The target is a bacterial glycosyltransferase 2-like domain-containing protein, possibly just one domain of it.

Target sequence: METTLDLHPQPRIDVHLLTLDEPQHWREECLASLVGAPIRLHLLPGIPGRVGQARAAGFARGALPLVSFVDPDDRYEAAASAALADALDACPQAVLAYTDEALIDEHGDSLGVRRLAYSAFQHAHSASHVHGLIVMRRSAVDPVLTRIADLDAGAEWLLTRLVARQGSVLHLPLVGRHWRQHPNQHHRRARSMASGPLPNLATP

The site spanned the target's N-terminal stretch from Thr3 to Gln10, a helical face bearing Glu28, Glu29, Leu31 and Ala32, the following loop with Val35 and Gly36, and a strand carrying Leu43. The binder was a 116-residue nanobody, numbered sequentially rather than by an antibody scheme.

Starting nanobody: QVQLQESGGGLVQAGGSLRLSCVASGRTPRPPLSVWFRQAPGKERKFVAAIWRGVTNYAESVKGRFTISRDNAKNTVHLQMNSLKPEDTAVYYCHSINLSLLEEYWGKGTQVTVSS

The two are predicted to dock like this:
Amino acid sequence: METTLDLHPQPRIDVHLLTLDEPQHWREECLASLVGAPIRLHLLPGIPGRVGQARAAGFARGALPLVSFVDPDDRYEAAASAALADALDACPQAVLAYTDEALIDEHGDSLGVRRLAYSAFQHAHSASHVHGLIVMRRSAVDPVLTRIADLDAGAEWLLTRLVARQGSVLHLPLVGRHWRQHPNQHHRRARSMASGPLPNLATP
Amino acid sequence: QVQLQESGGGLVQAGGSLRLSCVASGRTPRPPLSVWFRQAPGKERKFVAAIWRGVTNYAESVKGRFTISRDNAKNTVHLQMNSLKPEDTAVYYCHSINLSLLEEYWGKGTQVTVSS
């Protein structure tokens, strides 16, 4: 089932959330954590084994100039969404902005923090270098959605790589995402990160 | 199906207090995520405070002055507004989101005016 929630009366970012079999209370924690963020939230069903197709459908929702996604088993900092949108507005050459992230366990307790300043080399070699809460320009995302729709593994990585070729990338040194660690997450991540060479980055 | 009605707005002098209420009627299967927004004349509607299952969140501009609370027995959310400033002048809107059914509702708003 597909649903749109206006968590803010003047949204700046179209954000999608792919639902799967996550515990209902984690999904509710995720949704509650977004209160105050300037977002329009689109809930779509996830598709096991078809991550790229589901993400492409999610990014196609809405018409706001900024796009993002959240995962239903995580929590977010609502103020980080506004900070990312402000950073992109202040820097017309930037196409993607992302935050630091905390790691939390199944109970929400801290396991550490990942803080990664942008490195194009690291981005090319790590699917988790551009991570945390990620906001991108719709104008940079829309042209590349067909490139990720047929992928399962590496779809999010390829997306951020193709976007990053179109302009600068901003790192905000603040925690925007609380990335939950749990066994079902590993299973989902394994499907999206299937082994094999990463796709070549080609110009159209 | 769910209707929200705000009350408690009015005119108050700076430094004063007001208590806003938002009563939900209709079908209410679970306590919702409840949010207050406000809109000053000619400005965008802005987040003020939220409550869900006892967890609260506040905009920086109101922290320490405003308190959101919920009375589950009466399906009512309150916003206690202390130390009011002229900058708090706005229409205050109640917003309710049932996170299980993914349904959202808005109230019609109540005017708060803080005179200097």

All structures here, and every gain, loss or neutral result, are computational estimates rather than measurements. Each design made one edit to the baseline, the best nanobody up to that point.

## Design 1: L33R

L33R was predicted to impair binding severely. The binder's Leu33, in CDR1, had rested against the target's Val35, and with arginine the complex could not be modelled reliably. A long, charged side chain probably suited this nonpolar spot poorly.

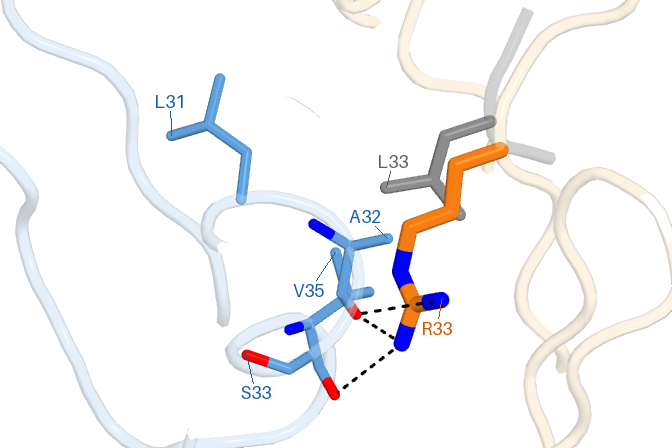
L33R is shown near target Leu31, Ala32, Ser33 and Val35, with the old side chain gray, the new one orange and target residues blue. Dashes in these pictures mark polar contacts in a single prediction; the description keeps to bonds found in a majority of the models.

## Design 2: W52F

W52F, in CDR2, was computed to be unfavorable. The binder's Trp52 had lain across Glu28, Glu29 and Ala32 of the target helix. Phenylalanine kept Glu28 and Ala32 but lost Glu29, suggesting that the smaller ring covered too little of this face.

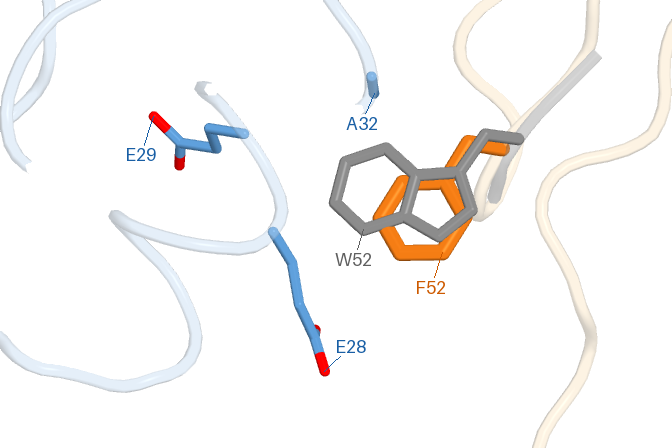
W52F is shown with target Glu28, Glu29 and Ala32.

## Design 3: L99V

For L99V, the prediction was a large impairment of binding. Leu99, in the binder's CDR3, had touched the target's Glu28 and Leu31, whereas the valine variant had no dependable pose. Shorter reach may have mattered in this baseline, but the contacts could not establish that.

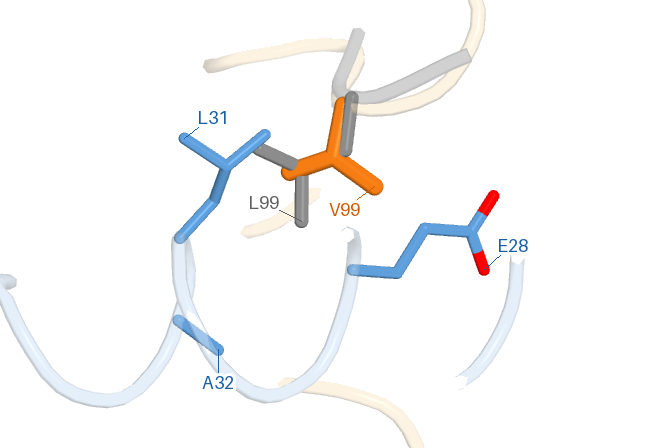
L99V is shown with target Glu28, Leu31 and Ala32.

## Design 4: L102H

L102H was predicted to impair binding. The binder's Leu102, also in CDR3, had nestled against the target's Thr3, Leu5 and Leu43. Histidine left the binding arrangement uncertain, plausibly because its polar ring was a poor match for this largely hydrophobic patch.

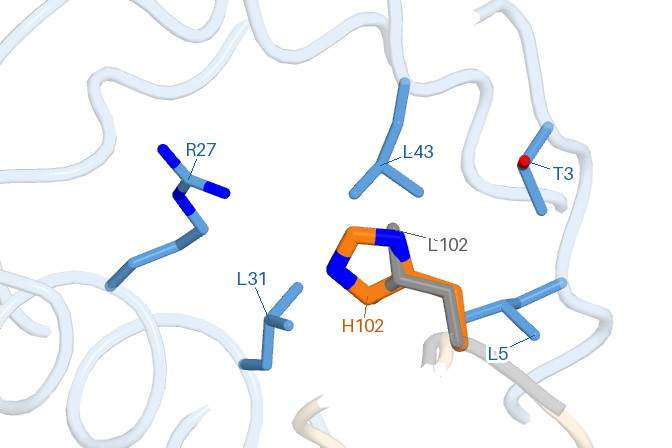
L102H is shown with target Thr3, Leu5, Arg27, Leu31 and Leu43.

## Design 5: L33Y

L33Y was computed to be strongly unfavorable. Leucine's contact with the target's Val35 gave way to a complex that could not be placed with confidence. Tyrosine is uncharged, so its failure alongside arginine's hinted at limited room for large side chains.

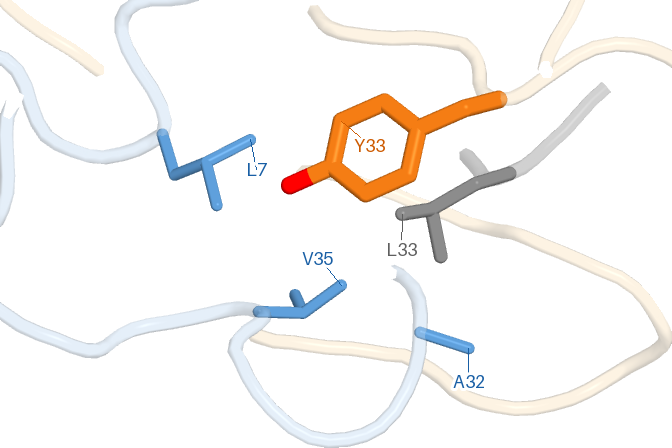
L33Y is shown with target Leu7, Ala32 and Val35.

## Design 6: L33V

L33V was predicted to improve binding. Valine retained the contact with the target's Val35 and added Ala32. Elsewhere, the binder's Ile97 met target Val35 and its Leu99 met Ala32, while its Phe47 and Ala50 lost touch with Val35. A compact hydrophobic residue apparently let the surfaces settle together differently. L33V entered the baseline.

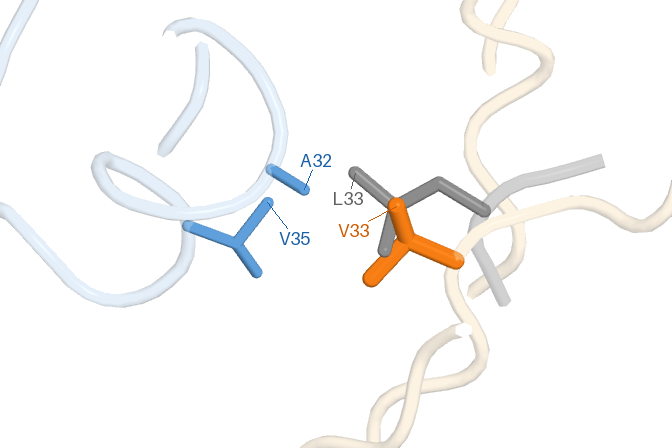
L33V is shown with target Ala32 and Val35.

## Design 7: L102D

A large impairment of binding was predicted for L102D. In this baseline, the binder's Leu102 contacted the target's Thr3 and Leu43, and aspartate yielded no trustworthy pose. Burying a carboxylate against nonpolar groups is costly, which could explain why it fared even worse than histidine had.

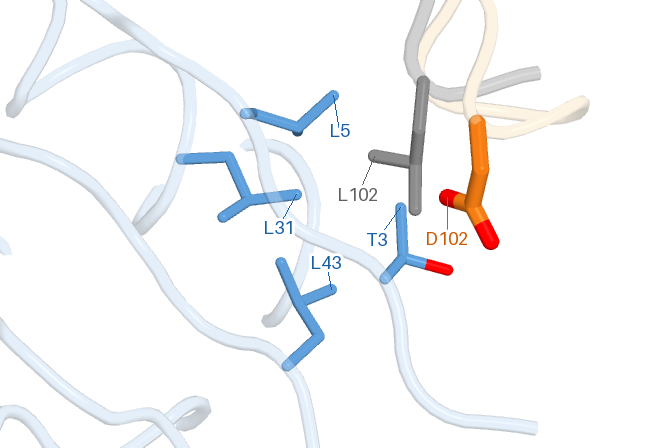
L102D is shown with target Thr3, Leu5, Leu31 and Leu43.

## Design 8: S100R

S100R was computed to be about neutral and was not kept. The hydrogen bond from the binder's CDR3 residue Ser100 to the target's Glu28 became a salt bridge. The charges were complementary, but the cost of shedding water and restraining a flexible arginine may have cancelled any gain.

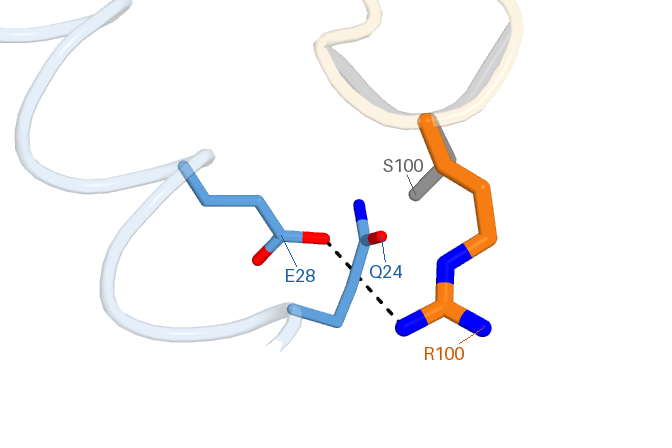
S100R is shown with target Gln24 and Glu28.

## Design 9: N57R

N57R was computed to be favorable. Asn57, in the binder's CDR2, had only grazed the target's Val35 and Ala78. Arginine formed hydrogen bonds to the backbone of target Ala32 and Val35. Its length and guanidinium group probably suited the carbonyl oxygens exposed where the helix ends. The baseline now carried L33V/N57R.

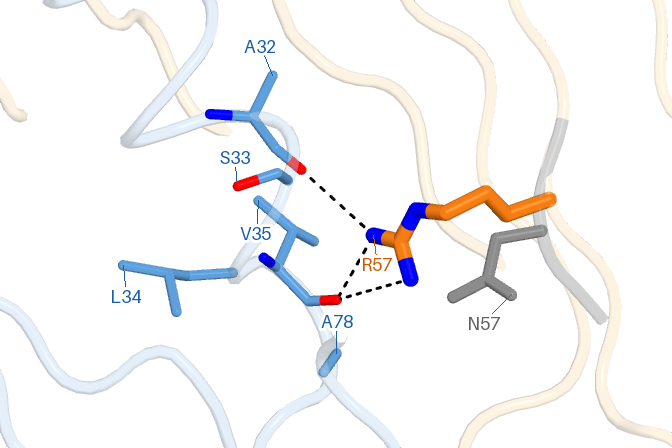
N57R is shown with target Ala32, Ser33, Leu34, Val35 and Ala78.

## Design 10: W52Y

W52Y was predicted to impair binding. Tyrosine stayed against the target's Ala32 and hydrogen-bonded to Glu28, but, like phenylalanine, it lost tryptophan's contact with Glu29. The new polar interaction seemingly could not replace the broad indole surface.

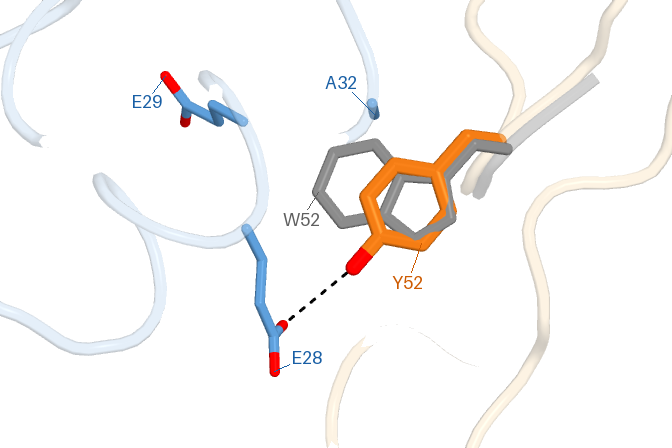
W52Y is shown with target Glu28, Glu29 and Ala32.

## Design 11: L99V

Made again on the L33V/N57R baseline, L99V was predicted to leave binding essentially unchanged. Valine kept the target's Glu28 and Leu31 but gave up Ala32. The binder's Ile97 gained target Leu7, while the binder's own Val35 parted from the target's Val35. The intervening edits may have steadied the interface enough to tolerate a change that had been very damaging in Design 3. Leucine was retained.

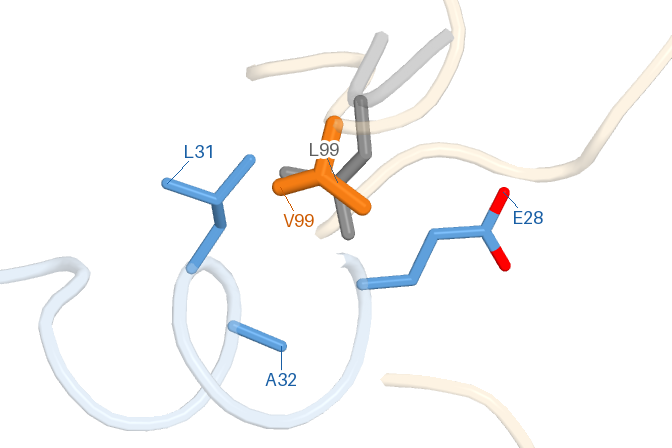
L99V is shown beside target Glu28, Leu31 and Ala32.

## Design 12: I97V

I97V, in CDR3, was predicted to improve binding. Valine touched the target's Val35 just as isoleucine had. The binder's Leu102 regained target Leu5, and the contact between the two chains' Val35 residues disappeared. Removing a methyl group may have eased the fit, although these small shifts did not clearly explain the gain. The baseline became L33V/N57R/I97V.

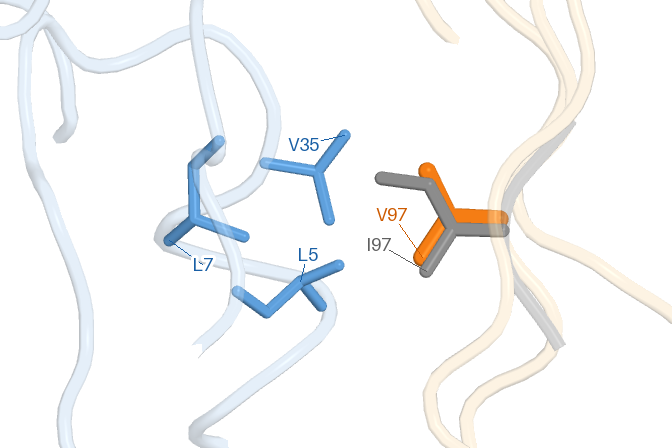
I97V is shown with target Leu5, Leu7 and Val35.

## Design 13: R57K

R57K was computed to be highly unfavorable. Lysine hydrogen-bonded to the backbone of target Ser33 and Val35, where arginine had bridged Ala32 and Val35. The binder's Val97 also lost target Val35, and its Glu104 moved from target Leu5 to Asp6, making a backbone hydrogen bond but bringing negative charges close together. Since the charge at position 57 was preserved, arginine's hydrogen-bonding geometry was probably what counted.

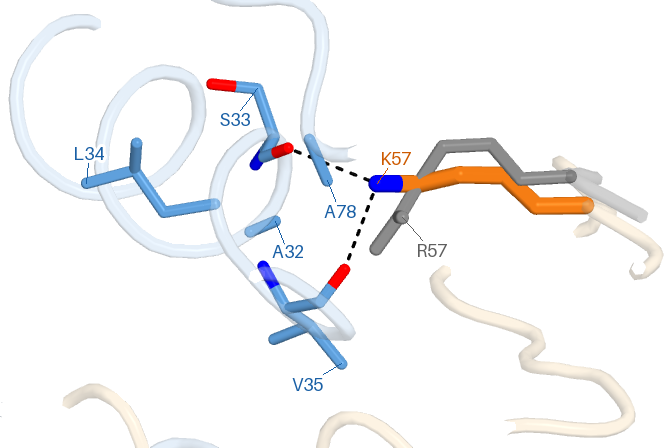
R57K is shown with target Ala32, Ser33, Leu34, Val35 and Ala78.

## Design 14: V97D

V97D was predicted to impair binding sharply. The binder's Val97 had sat against the target's Val35, and no convincing complex emerged with aspartate. The two side chains are similar in size, so placing a charge in a hydrophobic contact was the likely problem.

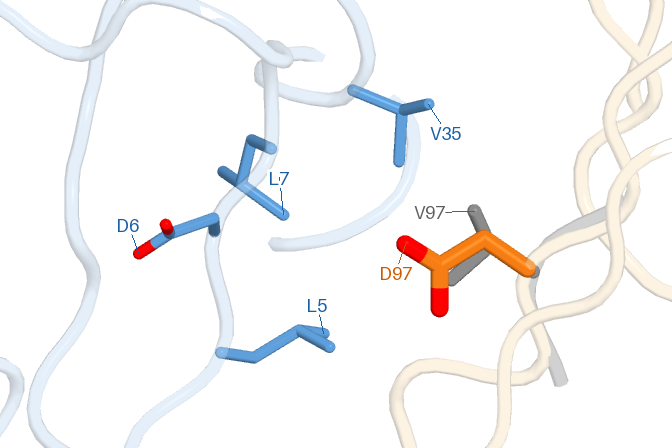
V97D, laid onto the earlier design's pose, is shown with target Leu5, Asp6, Leu7 and Val35.

## Design 15: E104Q

The computed effect of E104Q, in CDR3, was favorable. Glutamine preserved glutamate's packing against the target's Leu5 and added a hydrogen bond to the Asp6 backbone, though the binder's Leu102 lost Leu5. Glutamate had made such a bond in some earlier models, but with like charges close together. The neutral amide presumably allowed it without that repulsion. E104Q joined the baseline.

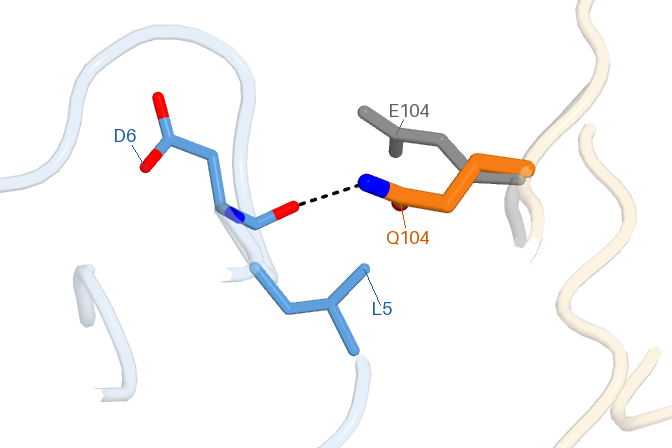
E104Q is shown with target Leu5 and Asp6.

## Design 16: R53L

With R53L, predicted binding hardly changed. Neither arginine nor leucine at this CDR2 position made a lasting contact with the target, which probably explained why so large a chemical change mattered so little. The binder kept Arg53.

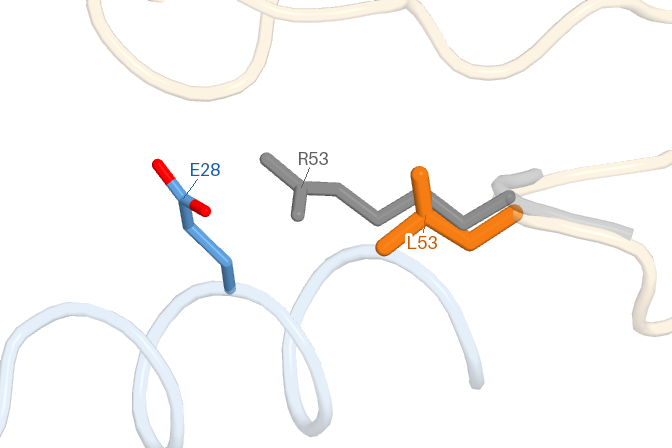
R53L is shown with target Glu28.

## Design 17: R57S

R57S was computed to be unfavorable. Serine, apparently too short, made no consistent target contact, so arginine's hydrogen bonds to the backbone of target Ala32 and Val35 were lost. The binder's Leu102 recovered target Leu5, but this did not compensate. The contacts left it unclear why lysine, which still reached the backbone, had been more damaging.

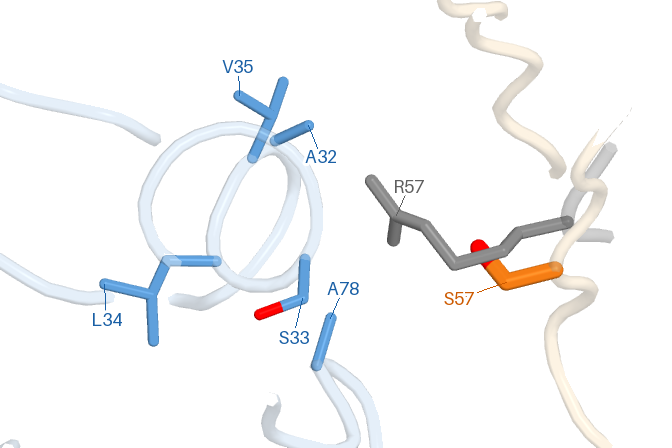
R57S is shown with target Ala32, Ser33, Leu34, Val35 and Ala78.

## The final design

The best design overall was Design 15, carrying L33V/N57R/I97V/E104Q. It was predicted to bind far better than the starting nanobody, and its interface was modelled with confidence.

Final nanobody: QVQLQESGGGLVQAGGSLRLSCVASGRTPRPPVSVWFRQAPGKERKFVAAIWRGVTRYAESVKGRFTISRDNAKNTVHLQMNSLKPEDTAVYYCHSVNLSLLEQYWGKGTQVTVSS

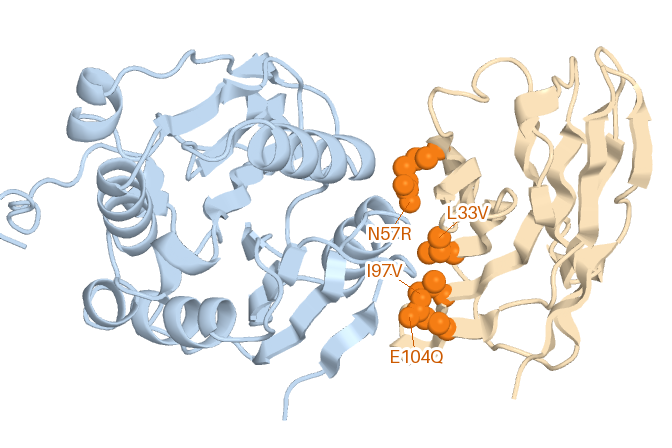
The whole final complex is shown with the target pale blue, the binder pale orange and the side chains that differ from the start as orange spheres.

## What this target wants from a binder

Around the target's Val35, the predictions favored compact hydrophobic residues, with valine preferred at binder positions 33 and 97. Along the target helix, they favored the broad ring of Trp52 over Glu28, Glu29 and Ala32, with Leu99 against Glu28, Leu31 and Ala32. Valine at 99 was tolerated only on the improved baseline. The binder's Leu102 supplied a further hydrophobic contact at the target's Thr3 and Leu43.

The favored polar contacts were with the target's backbone: binder Arg57 to Ala32 and Val35, and a neutral Gln104 to Asp6. The binder's framework completed the interface, with Phe37, Glu44, Arg45 and Trp106 along target His8 to Gln10, and Phe47 at Gly36, although none of these was varied.

A salt bridge from binder position 100 and a leucine at 53 brought no predicted gain. The predictions argued against large side chains at 33, smaller aromatics at 52, lysine or serine at 57, aspartate at 97, histidine or aspartate at 102, and a negative charge at 104 beside the target's Asp6.